Q: What is the target, and where does the binder sit?

A: It is the flagellar assembly factor FliW from Actinomycetes, or possibly one domain of it. The site combines strands, loops and a short helical stretch, with both hydrophobic and charged side chains.

Q: The target sequence is: MVIPAAASDRSGDVPVQSGAAPAADTLPTIELVRPMPGFPGHRRFVLVRLDADGLLYAFTSADDPQLRFMVVPPPAFFPDYAPEIDDETMHLLGVDDPEQVLVLLVVTVGESPSDATANLMAPILVDQINRRAVQAVLTGSGLPVRAPLTTS

The starting design, a 74-residue helical minibinder, is: SEIERLEEIIKQVMEKAKDFPLEERKEIIAFLILLHDRVNKVPPSFEDFVEHLDEENEKQRKVLLEGLKEFFGV

Predicted starting complex, target first:
Amino acid sequence: MVIPAAASDRSGDVPVQSGAAPAADTLPTIELVRPMPGFPGHRRFVLVRLDADGLLYAFTSADDPQLRFMVVPPPAFFPDYAPEIDDETMHLLGVDDPEQVLVLLVVTVGESPSDATANLMAPILVDQINRRAVQAVLTGSGLPVRAPLTTS
Amino acid sequence: SEIERLEEIIKQVMEKAKDFPLEERKEIIAFLILLHDRVNKVPPSFEDFVEHLDEENEKQRKVLLEGLKEFFGV
């Protein structure tokens, strides 16, 4: 199943916390249906939206706040991104409607902002309704692991 | 906590930049991701800088971007 970048660009229409934003430790947790590769002890995460347009999020372990990922949705950064997710992964997540899935890309940084890269090969897929997530590793897709976040 | 405080400052920066051209917002996001990665290296003056930005001023885009570059030595 392909999740087009345009479909993930519904953050403005997705029901989000309005009014008072609660503290990060009071936000409802999201359960990984399997641990992220390299982090086997971390199943519960909090997704914190850092702007009104949904361009930037923090994805932080509820068990260890030092394990945190800065993540971005593809549409503004990679408008042609359309990963193909197999049916097994979508069934494991428990989602029938791809419009329900929020796609997030992990950004890593080097020594400067111009070194920031996104991992397009391993998107995090979040079902905010059922509060489950999975990192889908698209080995063999040809998608880049370190796509530049900016052109400057 | 230190990271929660930084995330609140990040929210303020993103709000002050909400009407910027998208390419400038992306550049700001890259700076904010670097700050988040290096939370223990954020200088105390950064919070004061963010608090005193006037988001209604047309030149605020240049002030914000130049300030971020200055904090990272870019």

How should I read the comparisons?

A: All structures and outcomes here are computed predictions, untested by experiment. Each mutant carries swaps in the binder and is compared with the design it comes from, the best so far, called the incumbent.

Q: Binder Glu7, in helix 1, touches target Leu50. His36, in helix 2, touches target Arg68 and Met70, with a backbone hydrogen bond to the arginine. Glu55, in helix 3, has no steady contact. Do Glu7Leu, His36Tyr and Glu55Gln make a weaker binder?

A: Yes, predicted binding is far weaker. The binder sits differently, with Tyr36 against target Leu55 and hydrogen bonded to Asp51 and Asp53, while binder Leu7 and Gln55 have no lasting partner. No single swap can be blamed.

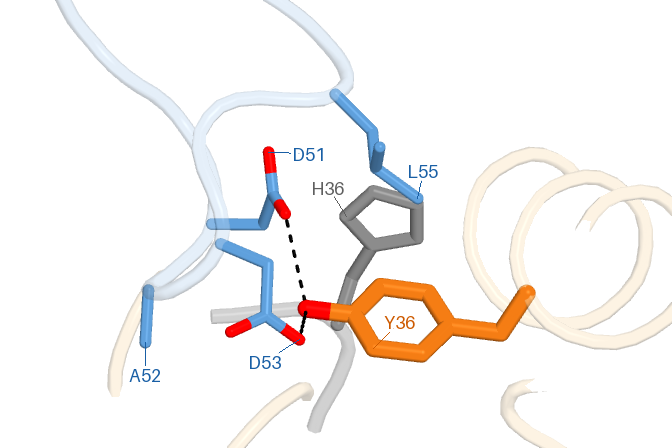
His36Tyr near target Asp51, Asp53 and Leu55, with the old binder laid onto the new pose, the old side chain gray, the new one orange and target residues blue. In every panel, a dashed line is a polar contact in that particular model; the text goes by what most predictions agree on, which may be fewer bonds.

Q: In helix 2, Ile29 rests against target Leu55, Leu56 and Phe77, and binder Asp37 against target Val109. Would Ile29Arg with Asp37Glu strengthen the grip?

A: No, the modelled grip weakens greatly, and no reliable pose emerges. A charge in that hydrophobic patch is a plausible cause, though Asp37Glu may contribute.

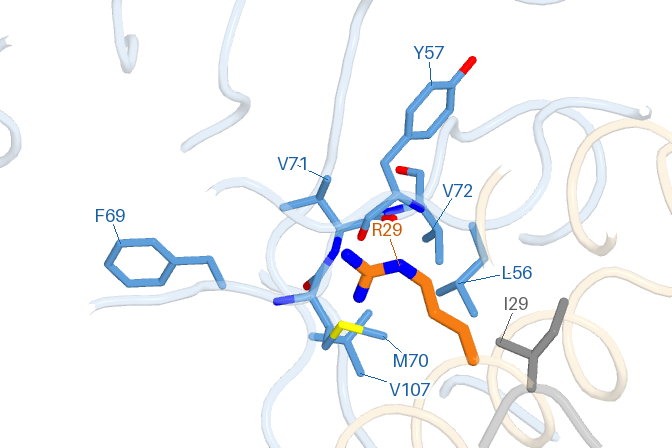
Ile29Arg, laid onto the earlier pose, near target Leu56, Met70 and Val107.

Q: Arg25, in helix 2, forms a salt bridge with target Asp53. Is the effect of Arg25Ala on affinity positive, negative or null?

A: Strongly negative, by prediction. The binder can no longer be placed with confidence. Alanine has neither charge nor reach, so the salt bridge probably serves as an anchor.

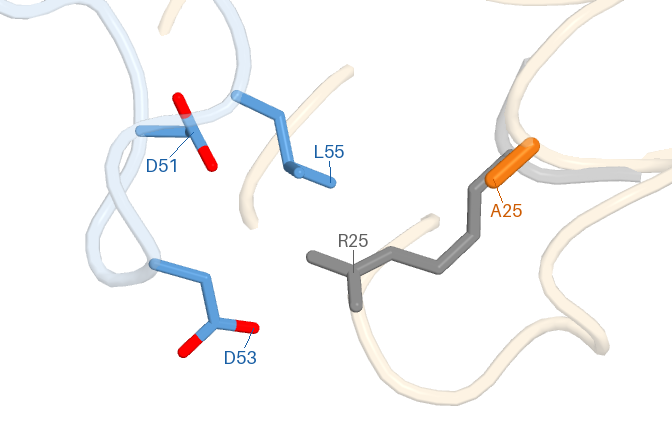
Arg25Ala beside target Asp51, Asp53 and Leu55.

Q: Arg38, in helix 2, only grazes target Gly110 and Glu111. Would Arg38Tyr disrupt binding?

A: Yes, predicted binding is badly disrupted. Tyr38 finds no steady partner. Binder His36 loses its backbone bond to target Arg68, and binder Asp37 leaves target Val109, although binder Glu7 now pairs with Arg68 and binder His52 meets target Ser112 and Pro113. These mixed changes do not readily explain so large a loss.

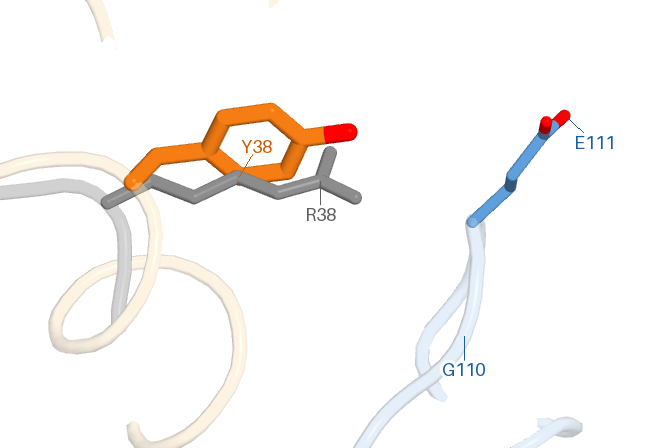
Arg38Tyr beside target Gly110 and Glu111.

Q: Along helix 2, Phe31 touches target Pro113, Ile33 nestles among target Leu56, Met70, Val107 and Val109, and His36 meets target Arg68 and Met70. Say whether Phe31Asp, Ile33Phe and His36Met together hurt or help.

A: They hurt computed binding severely, leaving no dependable pose. Phenylalanine may crowd the hydrophobic patch, and aspartate may suit the proline poorly, but the effects cannot be separated.

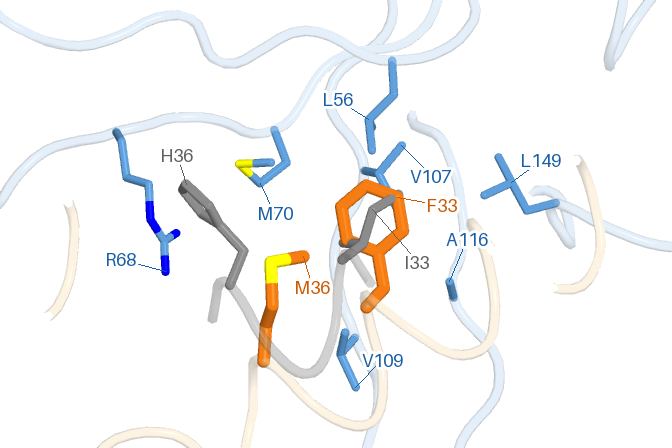
Ile33Phe and His36Met with target Leu56, Arg68, Met70, Val107 and Val109.

Q: Binder Glu7 touches target Leu50, Ile33 fills that hydrophobic patch, and Arg38 brushes target Gly110 and Glu111. Do Glu7Ile, Ile33Asp and Arg38His weaken the binder?

A: Yes, it is expected to be much weaker, and its placement is uncertain. Burying aspartate among nonpolar groups is a likely cost, though the other swaps may matter too. The starting design remains the incumbent.

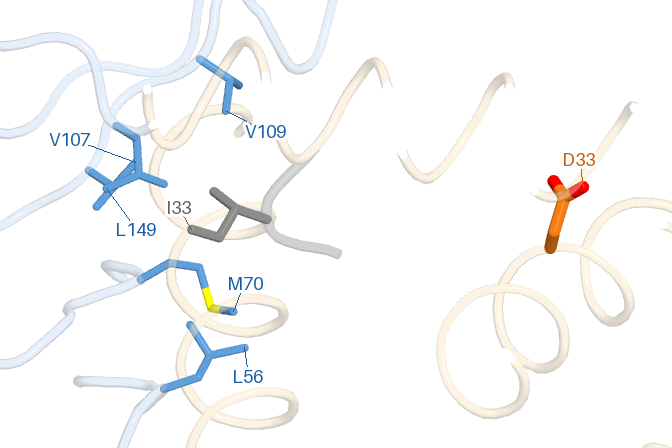
Ile33Asp, laid onto the earlier pose, among target Leu56, Met70, Val107 and Val109.

Q: Would Glu7Tyr alone, replacing the glutamate against target Leu50, strengthen the grip?

A: Yes, it strengthens predicted binding, and this mutant becomes the incumbent. Tyr7 lies across target Val48, Leu50 and Ala58 and hydrogen bonds to Thr60. Binder Val39 gains a backbone bond to target Arg68, while binder Asp37 leaves target Val109. The ring probably helps by covering more nonpolar surface while offering a polar tip.

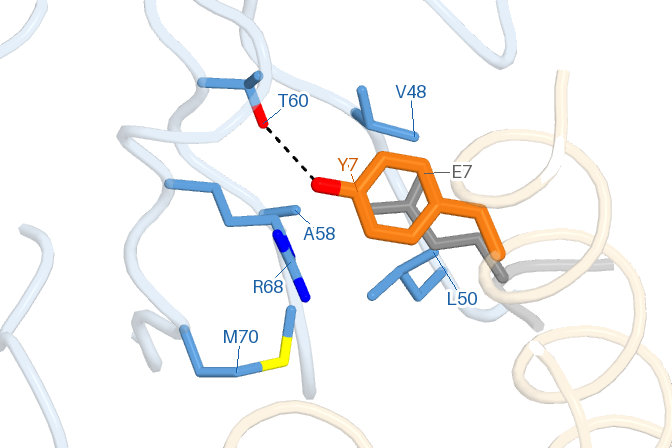
Glu7Tyr with target Val48, Leu50, Ala58 and Thr60.

Q: With Tyr7 so placed, Met14 in helix 1 touches target Leu50 and Asp51, and Glu56, in a binder loop, has no steady contact. Is the effect of Tyr7Glu, Met14Leu and Glu56Phe positive, negative or null?

A: Positive for predicted affinity, so all three carry forward. The restored Glu7 touches target Leu50 and forms a salt bridge with Arg68, Leu14 touches target Asp51, and Phe56 reaches target Pro113. Binder Glu27 and Asp37 pick up target Thr150 and Val109, respectively. Binder Arg38 moves its hydrogen bond from the backbone of target Glu111 to that of Gly110, and binder His36 loses its hydrogen bonds to Arg68. A ring against proline may help offset losing the tyrosine, but no swap earns the credit alone.

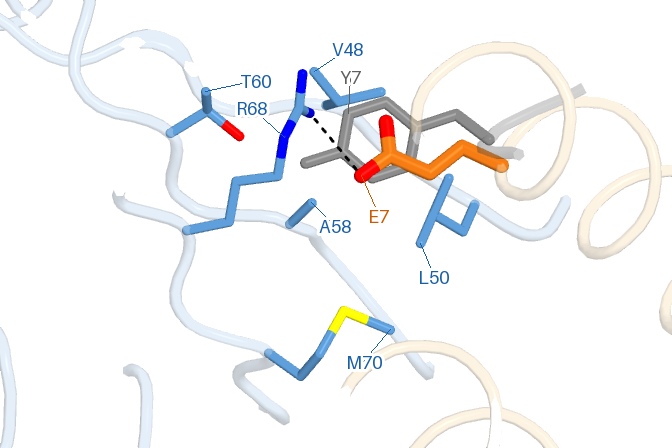
Tyr7Glu with target Val48, Leu50, Thr60 and Arg68.

Q: In helix 2, Glu27 now touches target Thr150, and Arg38 bonds to target Gly110. Would Glu27His with Arg38Leu disrupt binding?

A: Yes, modelled binding falls sharply. His27 touches target Pro113, and Leu38 holds nothing steadily. Despite gains elsewhere, binder Ile29, Leu34 and Asp37 lose target Phe77, Ser112 and Val109, respectively. Removing the arginine may be the main cost, given Arg38Tyr.

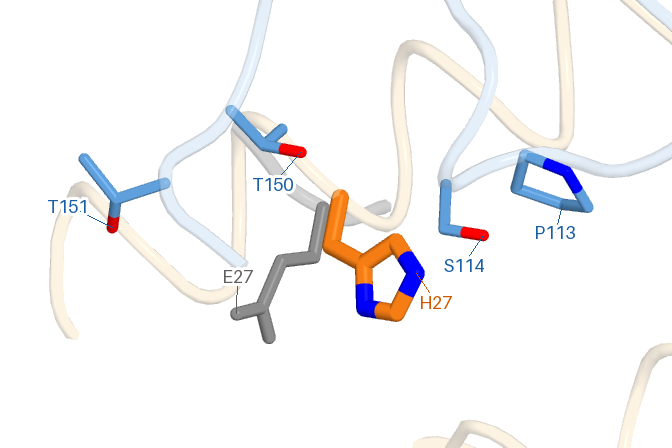
Glu27His near target Pro113, Ser114, Thr150 and Thr151.

Q: Ile10, in helix 1, touches target Leu50, and His52, in helix 3, touches target Ser112 and Pro113. Say whether Ile10Asp with His52Val hurts or helps.

A: The pair hurts predicted binding. Asp10 still meets Leu50, but Val52 keeps only Pro113, and among other shifts, binder Glu7 loses its salt bridge. A charge against leucine and a shorter reach at position 52 could both contribute.

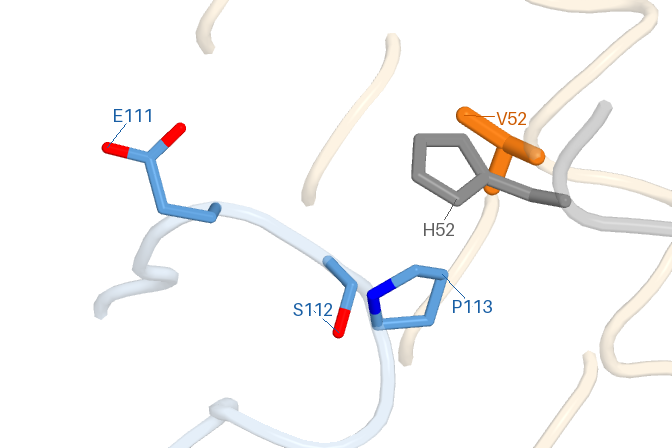
His52Val beside target Glu111, Ser112 and Pro113.

Q: Does His52Phe, at that same contact with target Ser112 and Pro113, make a weaker binder?

A: No, computed binding is about unchanged, and the incumbent stays. Phe52 keeps both contacts, suggesting that either flat ring serves.

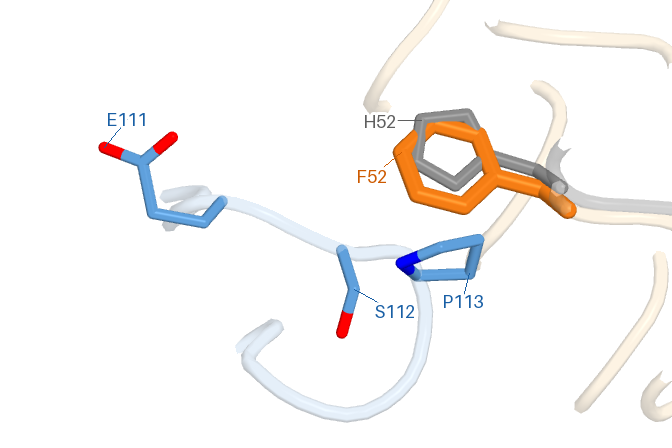
His52Phe beside target Glu111, Ser112 and Pro113.

Q: Binder Glu7 meets target Leu50 and Arg68, His36 meets target Arg68 and Met70, and Asp37 meets target Val109. Would Glu7Ile, His36Phe and Asp37Asn strengthen the grip?

A: No, the predicted grip is far weaker. The pose shifts, and none of the new residues keeps a stable contact. Binder Ile3, Glu27 and Asn40 also lose target Arg68, Thr150 and Gln66, respectively. Removing polar neighbours of Arg68 may unsettle the arrangement.

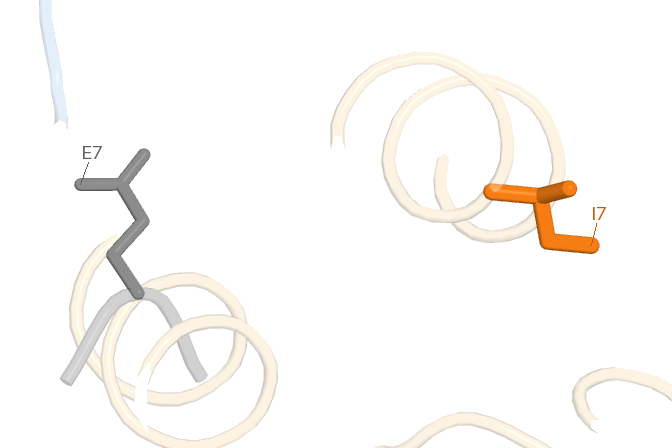
Glu7Ile, with the old binder laid onto the new pose and no target residue close enough to draw.

Q: Glu4, in helix 1, forms a salt bridge with target Arg68. Is the effect of Glu4Asp positive, negative or null?

A: Essentially null in the prediction, so the incumbent stays. Asp4 keeps the bridge, so the shorter acid apparently reaches well enough.

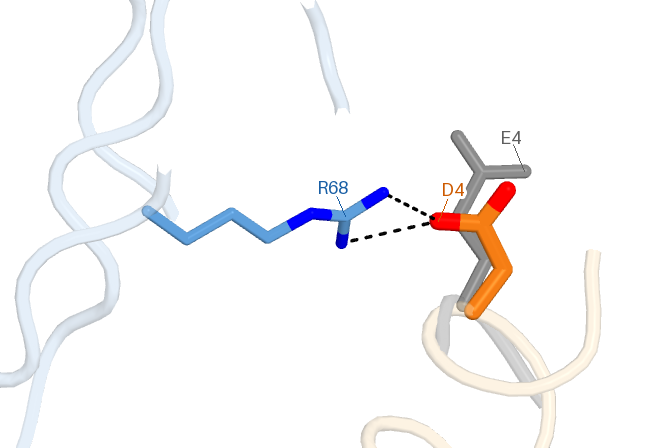
Glu4Asp beside target Arg68.

Q: Binder Glu7 lies against target Leu50 and pairs with Arg68. Would Glu7Ala disrupt binding?

A: Yes, expected binding is weaker. Ala7 only skims target Gly19 and Leu50, and binder Asn40 loses its bond to the backbone of target Gln66, though binder Leu14 and His36 gain contacts. Alanine is probably too small to replace either glutamate's salt bridge or tyrosine's packing.

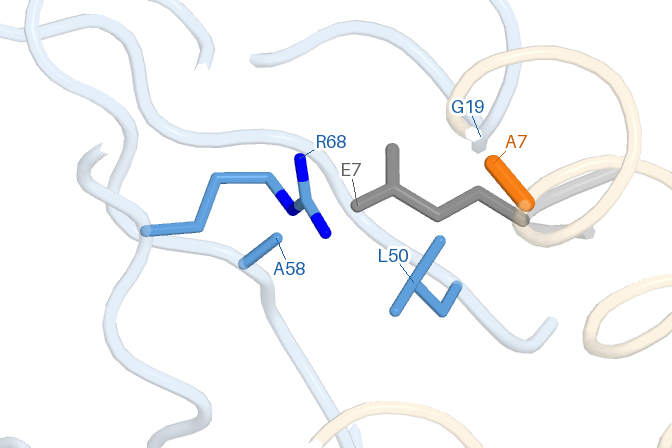
Glu7Ala with target Gly19, Leu50, Ala58 and Arg68.

Q: In this incumbent, Arg38 hydrogen bonds to the backbone of target Gly110. Say whether Arg38Tyr hurts or helps here.

A: It hurts predicted binding greatly. Tyr38 again has no lasting contact. Arginine's flexible reach and positive charge may suit this target loop, which carries the acidic Glu111.

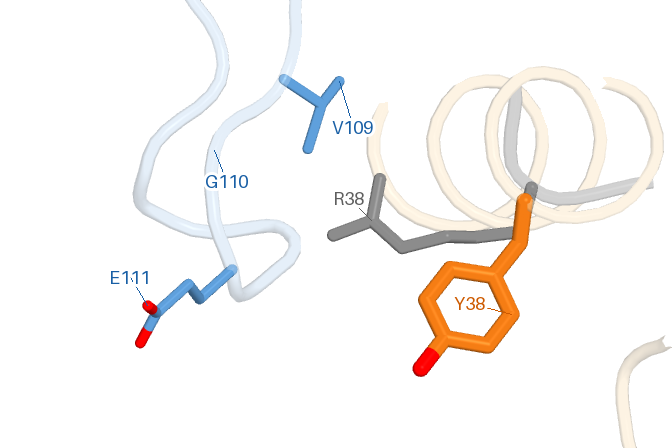
Arg38Tyr beside target Val109, Gly110 and Glu111.

Q: Binder Glu4 pairs with target Arg68, while Pro43, in a binder loop, has no steady contact. Do Glu4Asp and Pro43Asn together make a weaker binder?

A: No, a stronger one by prediction, and both are kept. Asp4 retains the salt bridge, and Asn43 has no regular target partner. Since Glu4Asp alone is neutral, the gain seems to need Pro43Asn, by itself or in combination. The contacts do not explain it.

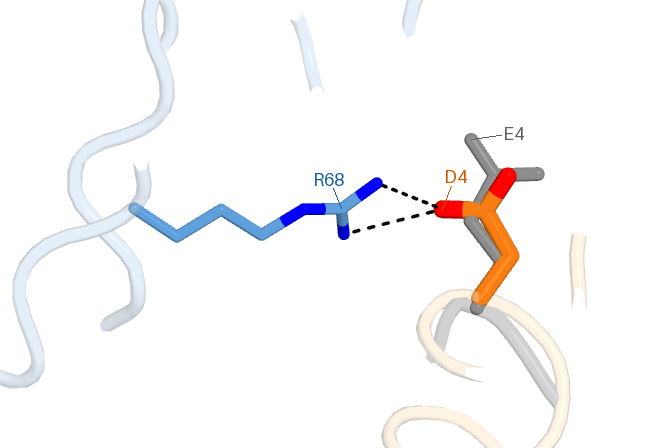
Glu4Asp beside target Arg68.

Q: Which design is best overall?

A: This last mutant, which differs from the start by Glu4Asp, Met14Leu, Pro43Asn and Glu56Phe. It is predicted to bind far better than the start, with a confidently modelled interface.

Its sequence is: SEIDRLEEIIKQVLEKAKDFPLEERKEIIAFLILLHDRVNKVNPSFEDFVEHLDEFNEKQRKVLLEGLKEFFGV

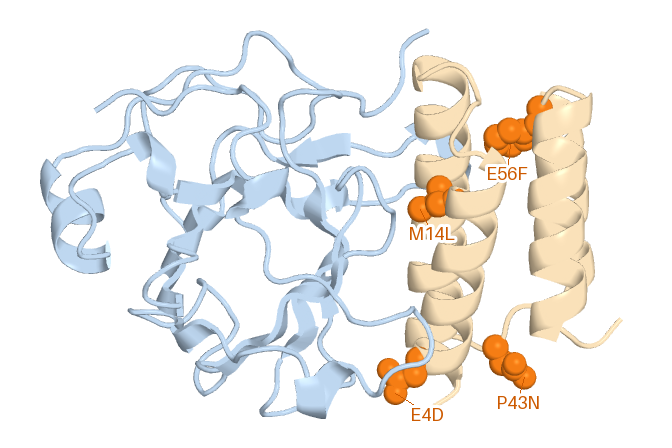
The final complex, with the target pale blue, the binder pale orange and side chains that differ from the start as orange spheres.

Q: What does this target want from a binder?

A: The predictions favor a hydrophobic face on helix 2, with Ile29 and Ile33 against the target patch around Leu56, Met70, Phe77 and Val107. They favor arginine on either side: binder Arg25 for target Asp51 and Asp53, and binder Arg38 for the target loop at Gly110.

On helix 1, either acid at position 4 pairs with target Arg68, and position 7 suits a glutamate that joins it or a tyrosine that covers the target surface around Leu50. Rings at binder positions 31, 52 and 56 gather around target Pro113, with histidine or phenylalanine serving at 52. Binder Leu14, Asn43 and Phe56 are favored, though each appears only alongside other swaps.

The predictions argue most directly against Arg25Ala, Arg38Tyr and Glu7Ala. Less certainly, because the swaps come in groups, they disfavor charges at binder positions 10, 29, 31 and 33, and replacing His36.